# Fitting a minibinder to a periplasmic heavy metal sensor

How can a small protein cover a greasy surface that is also studded with charge? This site, on a periplasmic heavy metal sensor from Trinickia, mixes flexible, nonpolar methionines with arginines, lysines and histidines. A binder has to bury the nonpolar parts without stranding polar groups away from water.

Target sequence: MKQHSISRLSSRWVALAAAALALGFGTAYAAEGAMGAGGWHHGWHGRHHDDGMMLMMELGKLHNELKLTLTPAQEQAWQSALQTMKQAHEAARADHEAARKQFEALSRQSVIDLNAMHDAHEKLESQQHERREQVTAAWLKVYNSLNDQQKKVVSDDIKSRFARMEHRREWMKQGHDGAAKPAPSQN

Starting binder, 66 residues: SLAIIEAYIEDSGGSDEARELLEEILERAEEKAKENEDYVLFAEYFLFMYGADDPDRLEALIDFLE

Backbone model:
Amino acid sequence: MKQHSISRLSSRWVALAAAALALGFGTAYAAEGAMGAGGWHHGWHGRHHDDGMMLMMELGKLHNELKLTLTPAQEQAWQSALQTMKQAHEAARADHEAARKQFEALSRQSVIDLNAMHDAHEKLESQQHERREQVTAAWLKVYNSLNDQQKKVVSDDIKSRFARMEHRREWMKQGHDGAAKPAPSQN
Amino acid sequence: SLAIIEAYIEDSGGSDEARELLEEILERAEEKAKENEDYVLFAEYFLFMYGADDPDRLEALIDFLE
């Protein structure tokens, strides 16, 4: 019998986001599940994908589906980007853990130093922004190594993805509260 | 690996729409992990670095895990 349960170790990311939001730096966003650096830095609903996220998704999917065949040099850039992404994710998790400890210490003061809390929040945002930029730059190197035909394959798939996302957004505007979504099998 | 995605689902901070999308993401990530663990690396990176409460990003992630 296979037990599917959520471990309490995973809840540390939830606790970090909840603690930071409870201190007033994003209270309006607590219901949004502002976990991790991206959610905490984004107090804005309706934001569309960043170019870095889109690029990584397109390259990853097309490569894994064998719709994008890479030369040996391009494959080396690919592996370098994967390692950069893995390392940045690990470092970002460490940054969040350090920030959690700092917010906890500051929150125990009898007169809370709100300037220090703001500075800690801004430091974490800056660290996470820098890590996202490093990863995006690595995936841009992969894209820039592609020839024009390969870039057209990526571009066409991006255009198709935008069309699917716009269709889902129009579903939402018609009062479909996320209880019903467009069928995944649409072409 | 999938623990981060499961934690997002258990967090009551998300909307009903985001929660339903995250449940679909978990299901697809479990299947894709059997083929290539890099799918899980991408998914966890996106959720952590870009957030887990934007329906457009969650829909893009579902499409990635298709």

Every structure and binding effect here is computed, and nothing has been measured. Each step mutates the binder and compares the result with the running best, initially the starting design.

## Step 1

Problem: What do Y8->Q in helix 1, with L41->W and F48->W in helix 3, do to binding?

Solution: Predicted affinity is far lower, so the starting design stays. W41 keeps the leucine's contacts with target M85 and K86 and adds H89. W48 retains target H89, R93 and H96 but loses A92. Position 8 has no steady contact either way. The pose shifts, perhaps because the bulky indoles crowd the region around target H89.

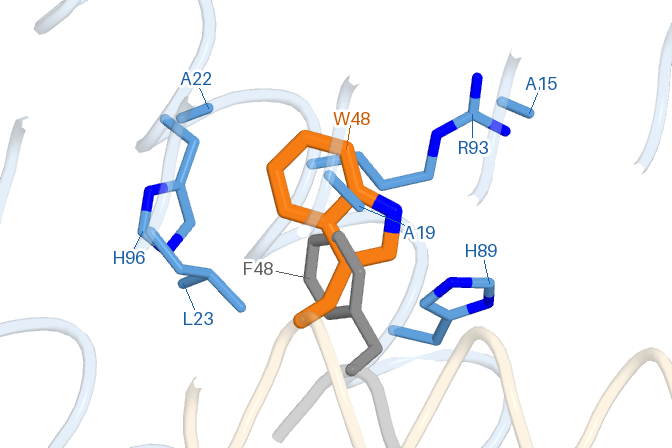
F48->W near target H89, R93 and H96, with the old side chain gray, the new one orange and target residues blue. Throughout, dashed lines are the polar contacts of just the one model drawn; only those that persist from model to model count as bonds in the text.

## Step 2

Problem: How does the binder fare with F42->K in helix 3 and D53->E in a loop?

Solution: The pair is predicted to weaken binding greatly and is dropped. No reliable pose emerges. F42 originally lies against target M56, G60, M85 and W139, whereas D53 only grazes target A31 and E32. The likelier cause is lysine, whose charge would be costly to bury in that nonpolar pocket.

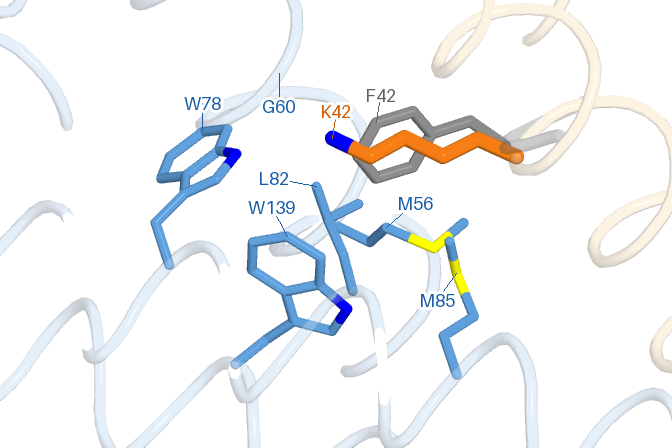
F42->K with target M56, G60, M85 and W139.

## Step 3

Problem: What follows from the neighbouring helix 3 mutations M49->S and Y50->F?

Solution: Predicted affinity is lower, and the running best stands. M49 rests against target A92, Q128 and R132, with a backbone hydrogen bond to R132. The short serine loses these and merely brushes target H45. F50 keeps target D50 and M53 but also lets go of R132 as the pose moves. Losing hold of this arginine plausibly outweighs a new salt bridge from binder D56 to target R168.

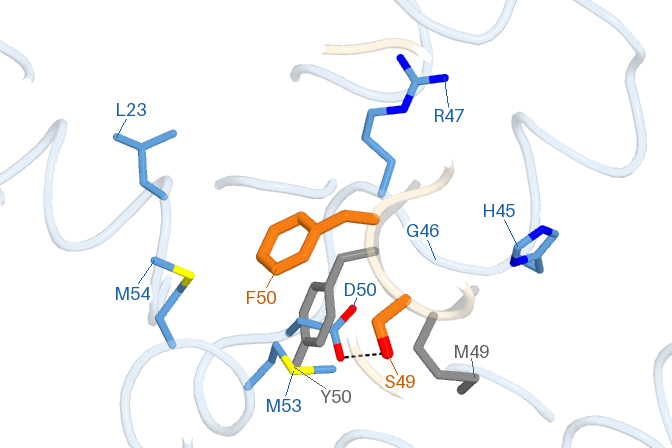
Y50->F and M49->S with target H45, D50 and M53.

## Step 4

Problem: What is the effect of N36->D in a loop and Y45->F in helix 3?

Solution: Together they are predicted to weaken binding sharply, and neither is kept. F45 meets the same target residues as the tyrosine, M56, M85, H89 and V135, and position 36 still skims target N64. In the shifted pose, binder A60 leaves target M165 and binder D56 pairs with target R168. The missing hydroxyl or the added charge may matter, but the contacts do not explain so large a loss.

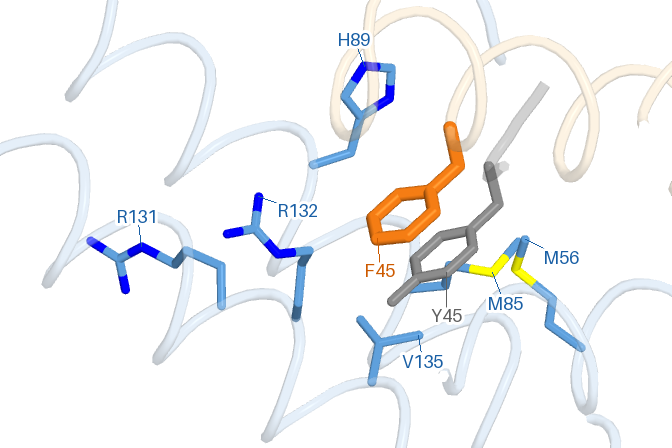
Y45->F with target M56, M85, H89 and V135.

## Step 5

Problem: How do E24->L in helix 2, Y45->L in helix 3 and D54->Y in a loop affect binding?

Solution: The variant has much lower predicted affinity and is discarded. Its placement is uncertain. L24 cannot make the glutamate's salt bridge to target K181, and L45 lacks the broad ring that spans target M56, M85, H89 and V135. D54 has only glancing contact with target R47. Lost charge pairing and poorer packing may both contribute.

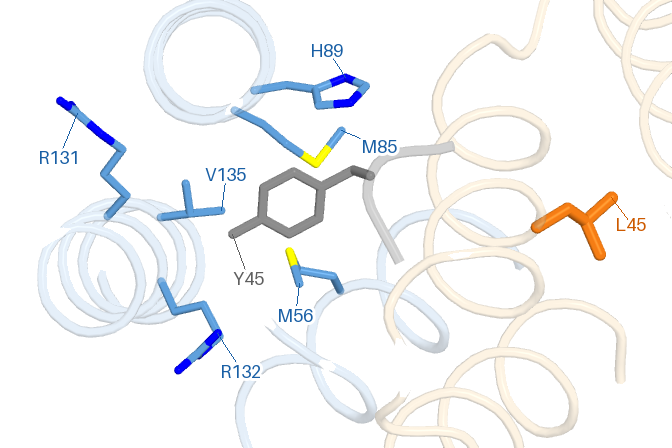
Y45->L, laid onto the earlier design's pose, with target M56, M85, H89 and V135.

## Step 6

Problem: What happens when Y8->Q accompanies F42->Y and Y50->W in helix 3?

Solution: Predicted affinity falls steeply, leaving the running best unchanged. Y42 keeps target M56 and M85 and gains L82, but loses G60 and W139. W50 adds target H49 to the tyrosine's partners, and Q8 stays off the interface. The pose shifts, possibly because the pocket around position 42 has little room for a hydroxyl, though the larger W50 could also be responsible.

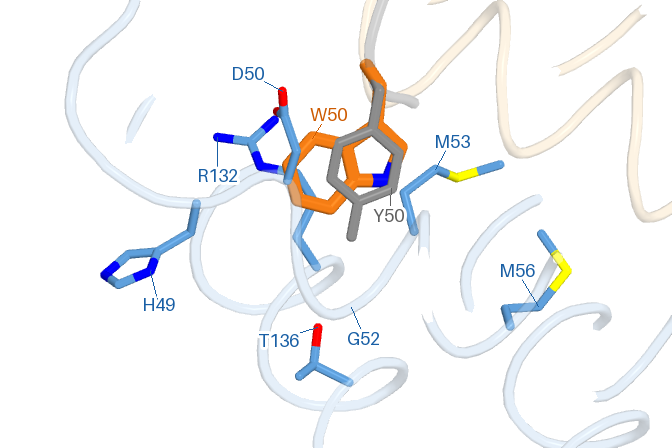
Y50->W with target H49, D50, M53 and R132.

## Step 7

Problem: What comes of F42->L combined with A60->R and F64->M in helix 4?

Solution: This set is predicted to weaken binding severely and is not retained. The model cannot settle on a pose. Arginine brings charge to a position facing target M57 and M165, near basic residues. The other mutations remove rings from the pocket at target W139 and from beside target M57 and K61. Any of these could hurt.

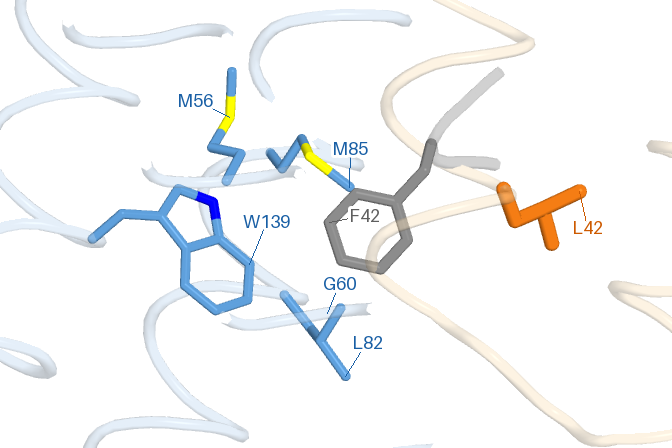
F42->L, laid onto the earlier design's pose, with target M56, G60, M85 and W139.

## Step 8

Problem: How does F42->L fare alongside E6->L in helix 1 and D11->E in a loop?

Solution: Predicted affinity is far lower, so the starting design continues. Positions 6 and 11 have no lasting target contact before or after. In the altered pose, L42 touches target M56 and M85 but no longer G60 or W139. Nonpolar character alone seems insufficient here, and the pocket probably needs phenylalanine's reach and flat shape.

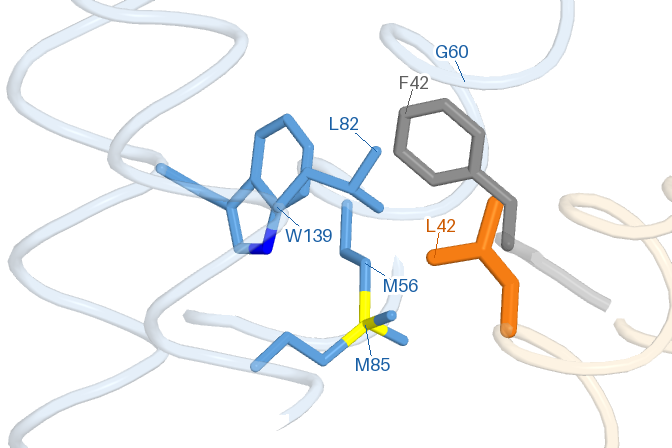
F42->L with target M56, G60, L82, M85 and W139.

## Step 9

Problem: What do Y45->R in helix 3 and D53->A in a loop change?

Solution: A large drop in predicted affinity rules them out. No dependable pose is found. D53 is peripheral, while Y45 sits among target M56, M85, H89 and V135. Arginine would put a charge on this mostly nonpolar surface, close to target R131 and R132, making it the stronger suspect.

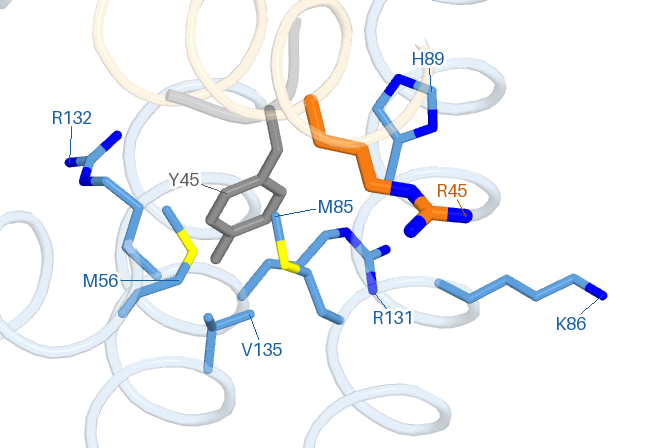
Y45->R with target M56, M85, H89, R132 and V135.

## Step 10

Problem: What is the result of F48->T in helix 3 with D56->E and A60->M in helix 4?

Solution: The combination is predicted to strengthen binding and becomes the running best. T48 gives up the ring's contacts with target A92, R93 and H96, but hydrogen-bonds to H89. M60 lies against target M53 and M165, where the alanine meets M57 and M165. E56 loses the aspartate's salt bridge to target R169. The pose adjusts, and binder Y50 gains a hydrogen bond to the backbone of target M53. The new polar bonds and a longer, flexible side chain among methionines may all help, but their shares cannot be separated.

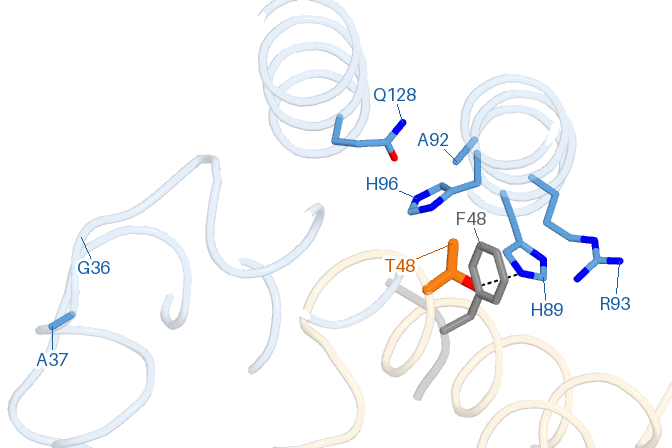
F48->T with target H89, A92, R93 and H96.

## Step 11

Problem: What do S12->P in a loop and R28->K in helix 2 do to the running best?

Solution: Predicted affinity is higher, and both mutations carry forward. Neither position holds a steady target contact, before or after. The pose shifts, giving target E65 a salt bridge from binder K32 and a hydrogen bond from binder Y39, while binder F46 settles against target M56. The effect appears indirect, perhaps through proline stiffening the loop.

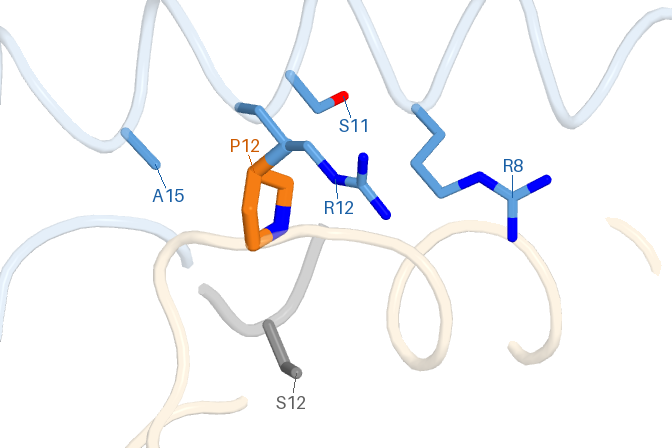
S12->P, with the old binder laid onto the new pose, near target R8, S11, R12 and A15.

## Step 12

Problem: How does binding respond to the loop mutations P12->Y and G13->F plus M49->I in helix 3?

Solution: They are predicted to weaken it greatly, so the step 11 design stays. Y12 makes no steady contact, and F13 picks up target A28. I49 touches target R131 and R132 but loses A92, Q128 and the backbone hydrogen bond. As the pose moves, binder N36 leaves target N64 and binder E35 approaches the like-charged target E65. Branched isoleucine may fit less well than methionine, and replacing proline and glycine may distort the loop.

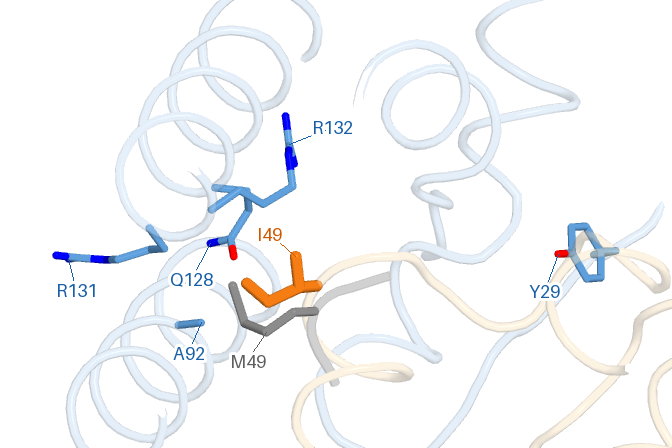
M49->I with target A92, Q128, R131 and R132.

## Step 13

Problem: What happens with E44->W, M49->H and Y50->H, all in helix 3?

Solution: Predicted affinity is much lower, and the set is dropped. The complex has no trustworthy pose. In the running best, M49 and Y50 both lie against target R132, and Y50 bonds to the backbone of target M53. Histidines are more polar and probably cannot reproduce that fit. W44 also adds bulk where glutamate only skims target H89.

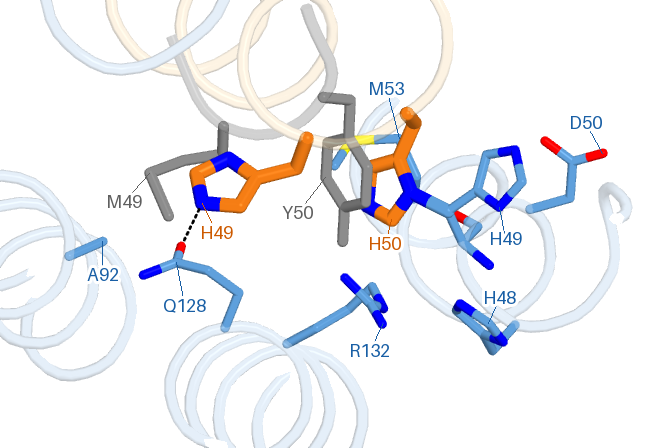
Y50->H and M49->H with target H49, M53, Q128 and R132.

## Step 14

Problem: What is the effect of K32->Y in helix 2, D53->M in a loop and F64->Q in helix 4?

Solution: These are predicted to weaken binding heavily and are not kept. The binder's placement is unresolved. Tyrosine removes the salt bridge to target E65, although it also removes a like charge near target K61. Glutamine replaces the ring covering target M57 and K61, while D53 has only faint contacts to lose. The missing bridge and ring are both plausible causes.

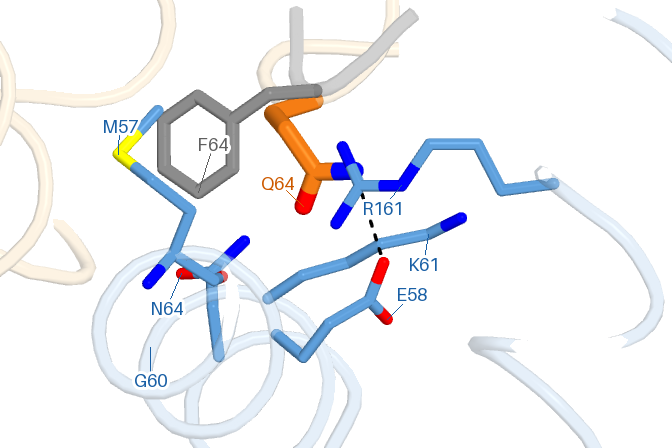
F64->Q with target M57, G60 and K61.

## Step 15

Problem: How do F42->H in helix 3 and R57->T in helix 4 compare with the running best?

Solution: Predicted affinity is lower, so neither carries forward. In a shifted pose, H42 keeps target M56 and M85 but loses G60, W78, L82 and W139. T57 loses the arginine's salt bridge to target D50 and its packing with R47 and M53. A smaller, polar ring likely fills the pocket poorly, and relief from repulsion by target R47 apparently does not make up for the losses.

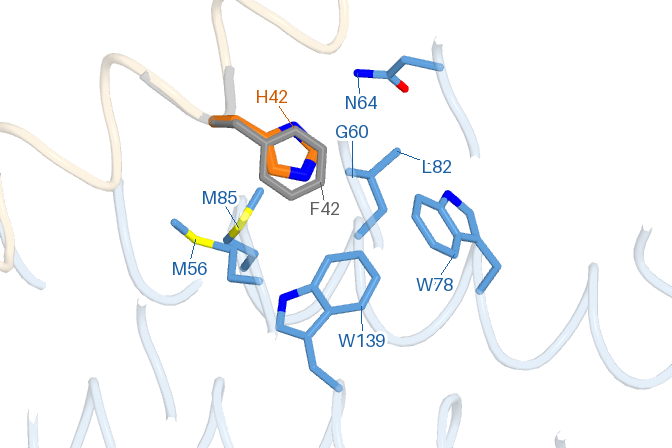
F42->H with target M56, W78, L82, M85 and W139.

## Step 16

Problem: What do D53->G in a loop and E59->M in helix 4 do?

Solution: Predicted affinity is essentially unchanged, and the running best stays. G53 brushes target A28 instead of A30, A31 and E32. M59 lies along target R168, as the glutamate does. The pose shifts and binder Y8 and D11 meet target F25, with no clear predicted benefit. Both mutated positions seem tolerant, which suggests that the earlier losses involving D53 come mainly from the accompanying mutations.

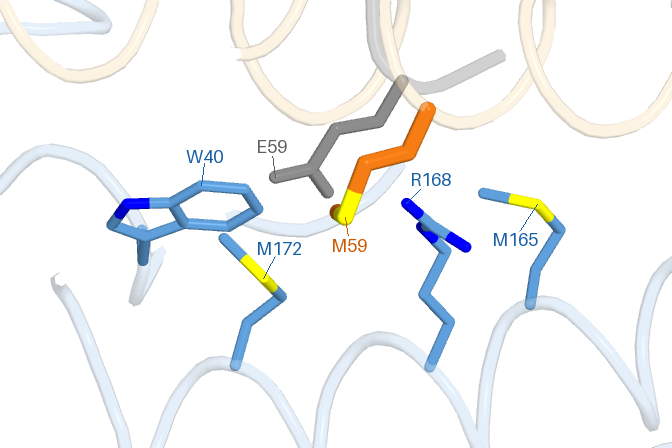
E59->M with target W40, M165, R168 and M172.

## What this target wants from a binder

The best design is that of step 11, carrying S12->P, R28->K, F48->T, D56->E and A60->M. Its interface is confidently modelled, and its predicted affinity is higher than the starting design's.

Final binder: SLAIIEAYIEDPGGSDEARELLEEILEKAEEKAKENEDYVLFAEYFLTMYGADDPERLEMLIDFLE

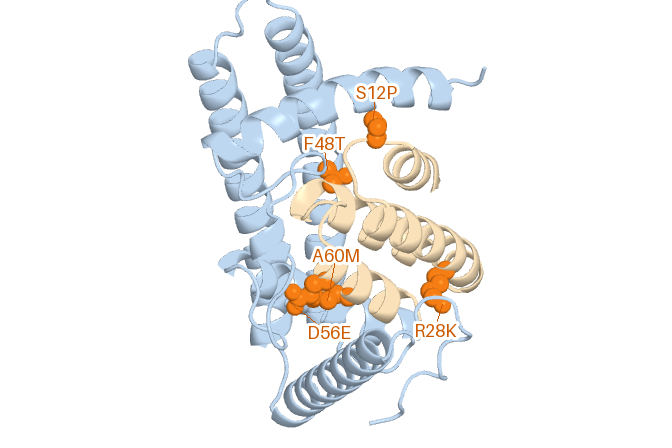
The whole final complex, with the target pale blue, the binder pale orange and side chains that differ from the start as orange spheres.

The predictions favor a largely nonpolar face on binder helix 3. It has phenylalanine at 42 in the pocket formed by target M56, M85 and W139, tyrosine at 45 beside target H89 and V135, and M49 and Y50 against target R132. Every variant altering these positions has lower predicted affinity, though each carries other mutations too. Binder L41 and F46, never improved upon or never varied, extend this face.

Nearby, the predictions favor a small hydrogen-bonding threonine at 48 for target H89, and methionine at 60 with phenylalanine at 64 against the target's methionines. Proline at 12 and lysine at 28 appear to help indirectly, as a pair. Complementary charges line the rim: binder K32 with target E65, binder R57 with target D50, and binder D63 with target R161 and R164.

The predictions argue against charges in the nonpolar patches, extra bulk around target H89, and even conservative swaps on the central face of helix 3.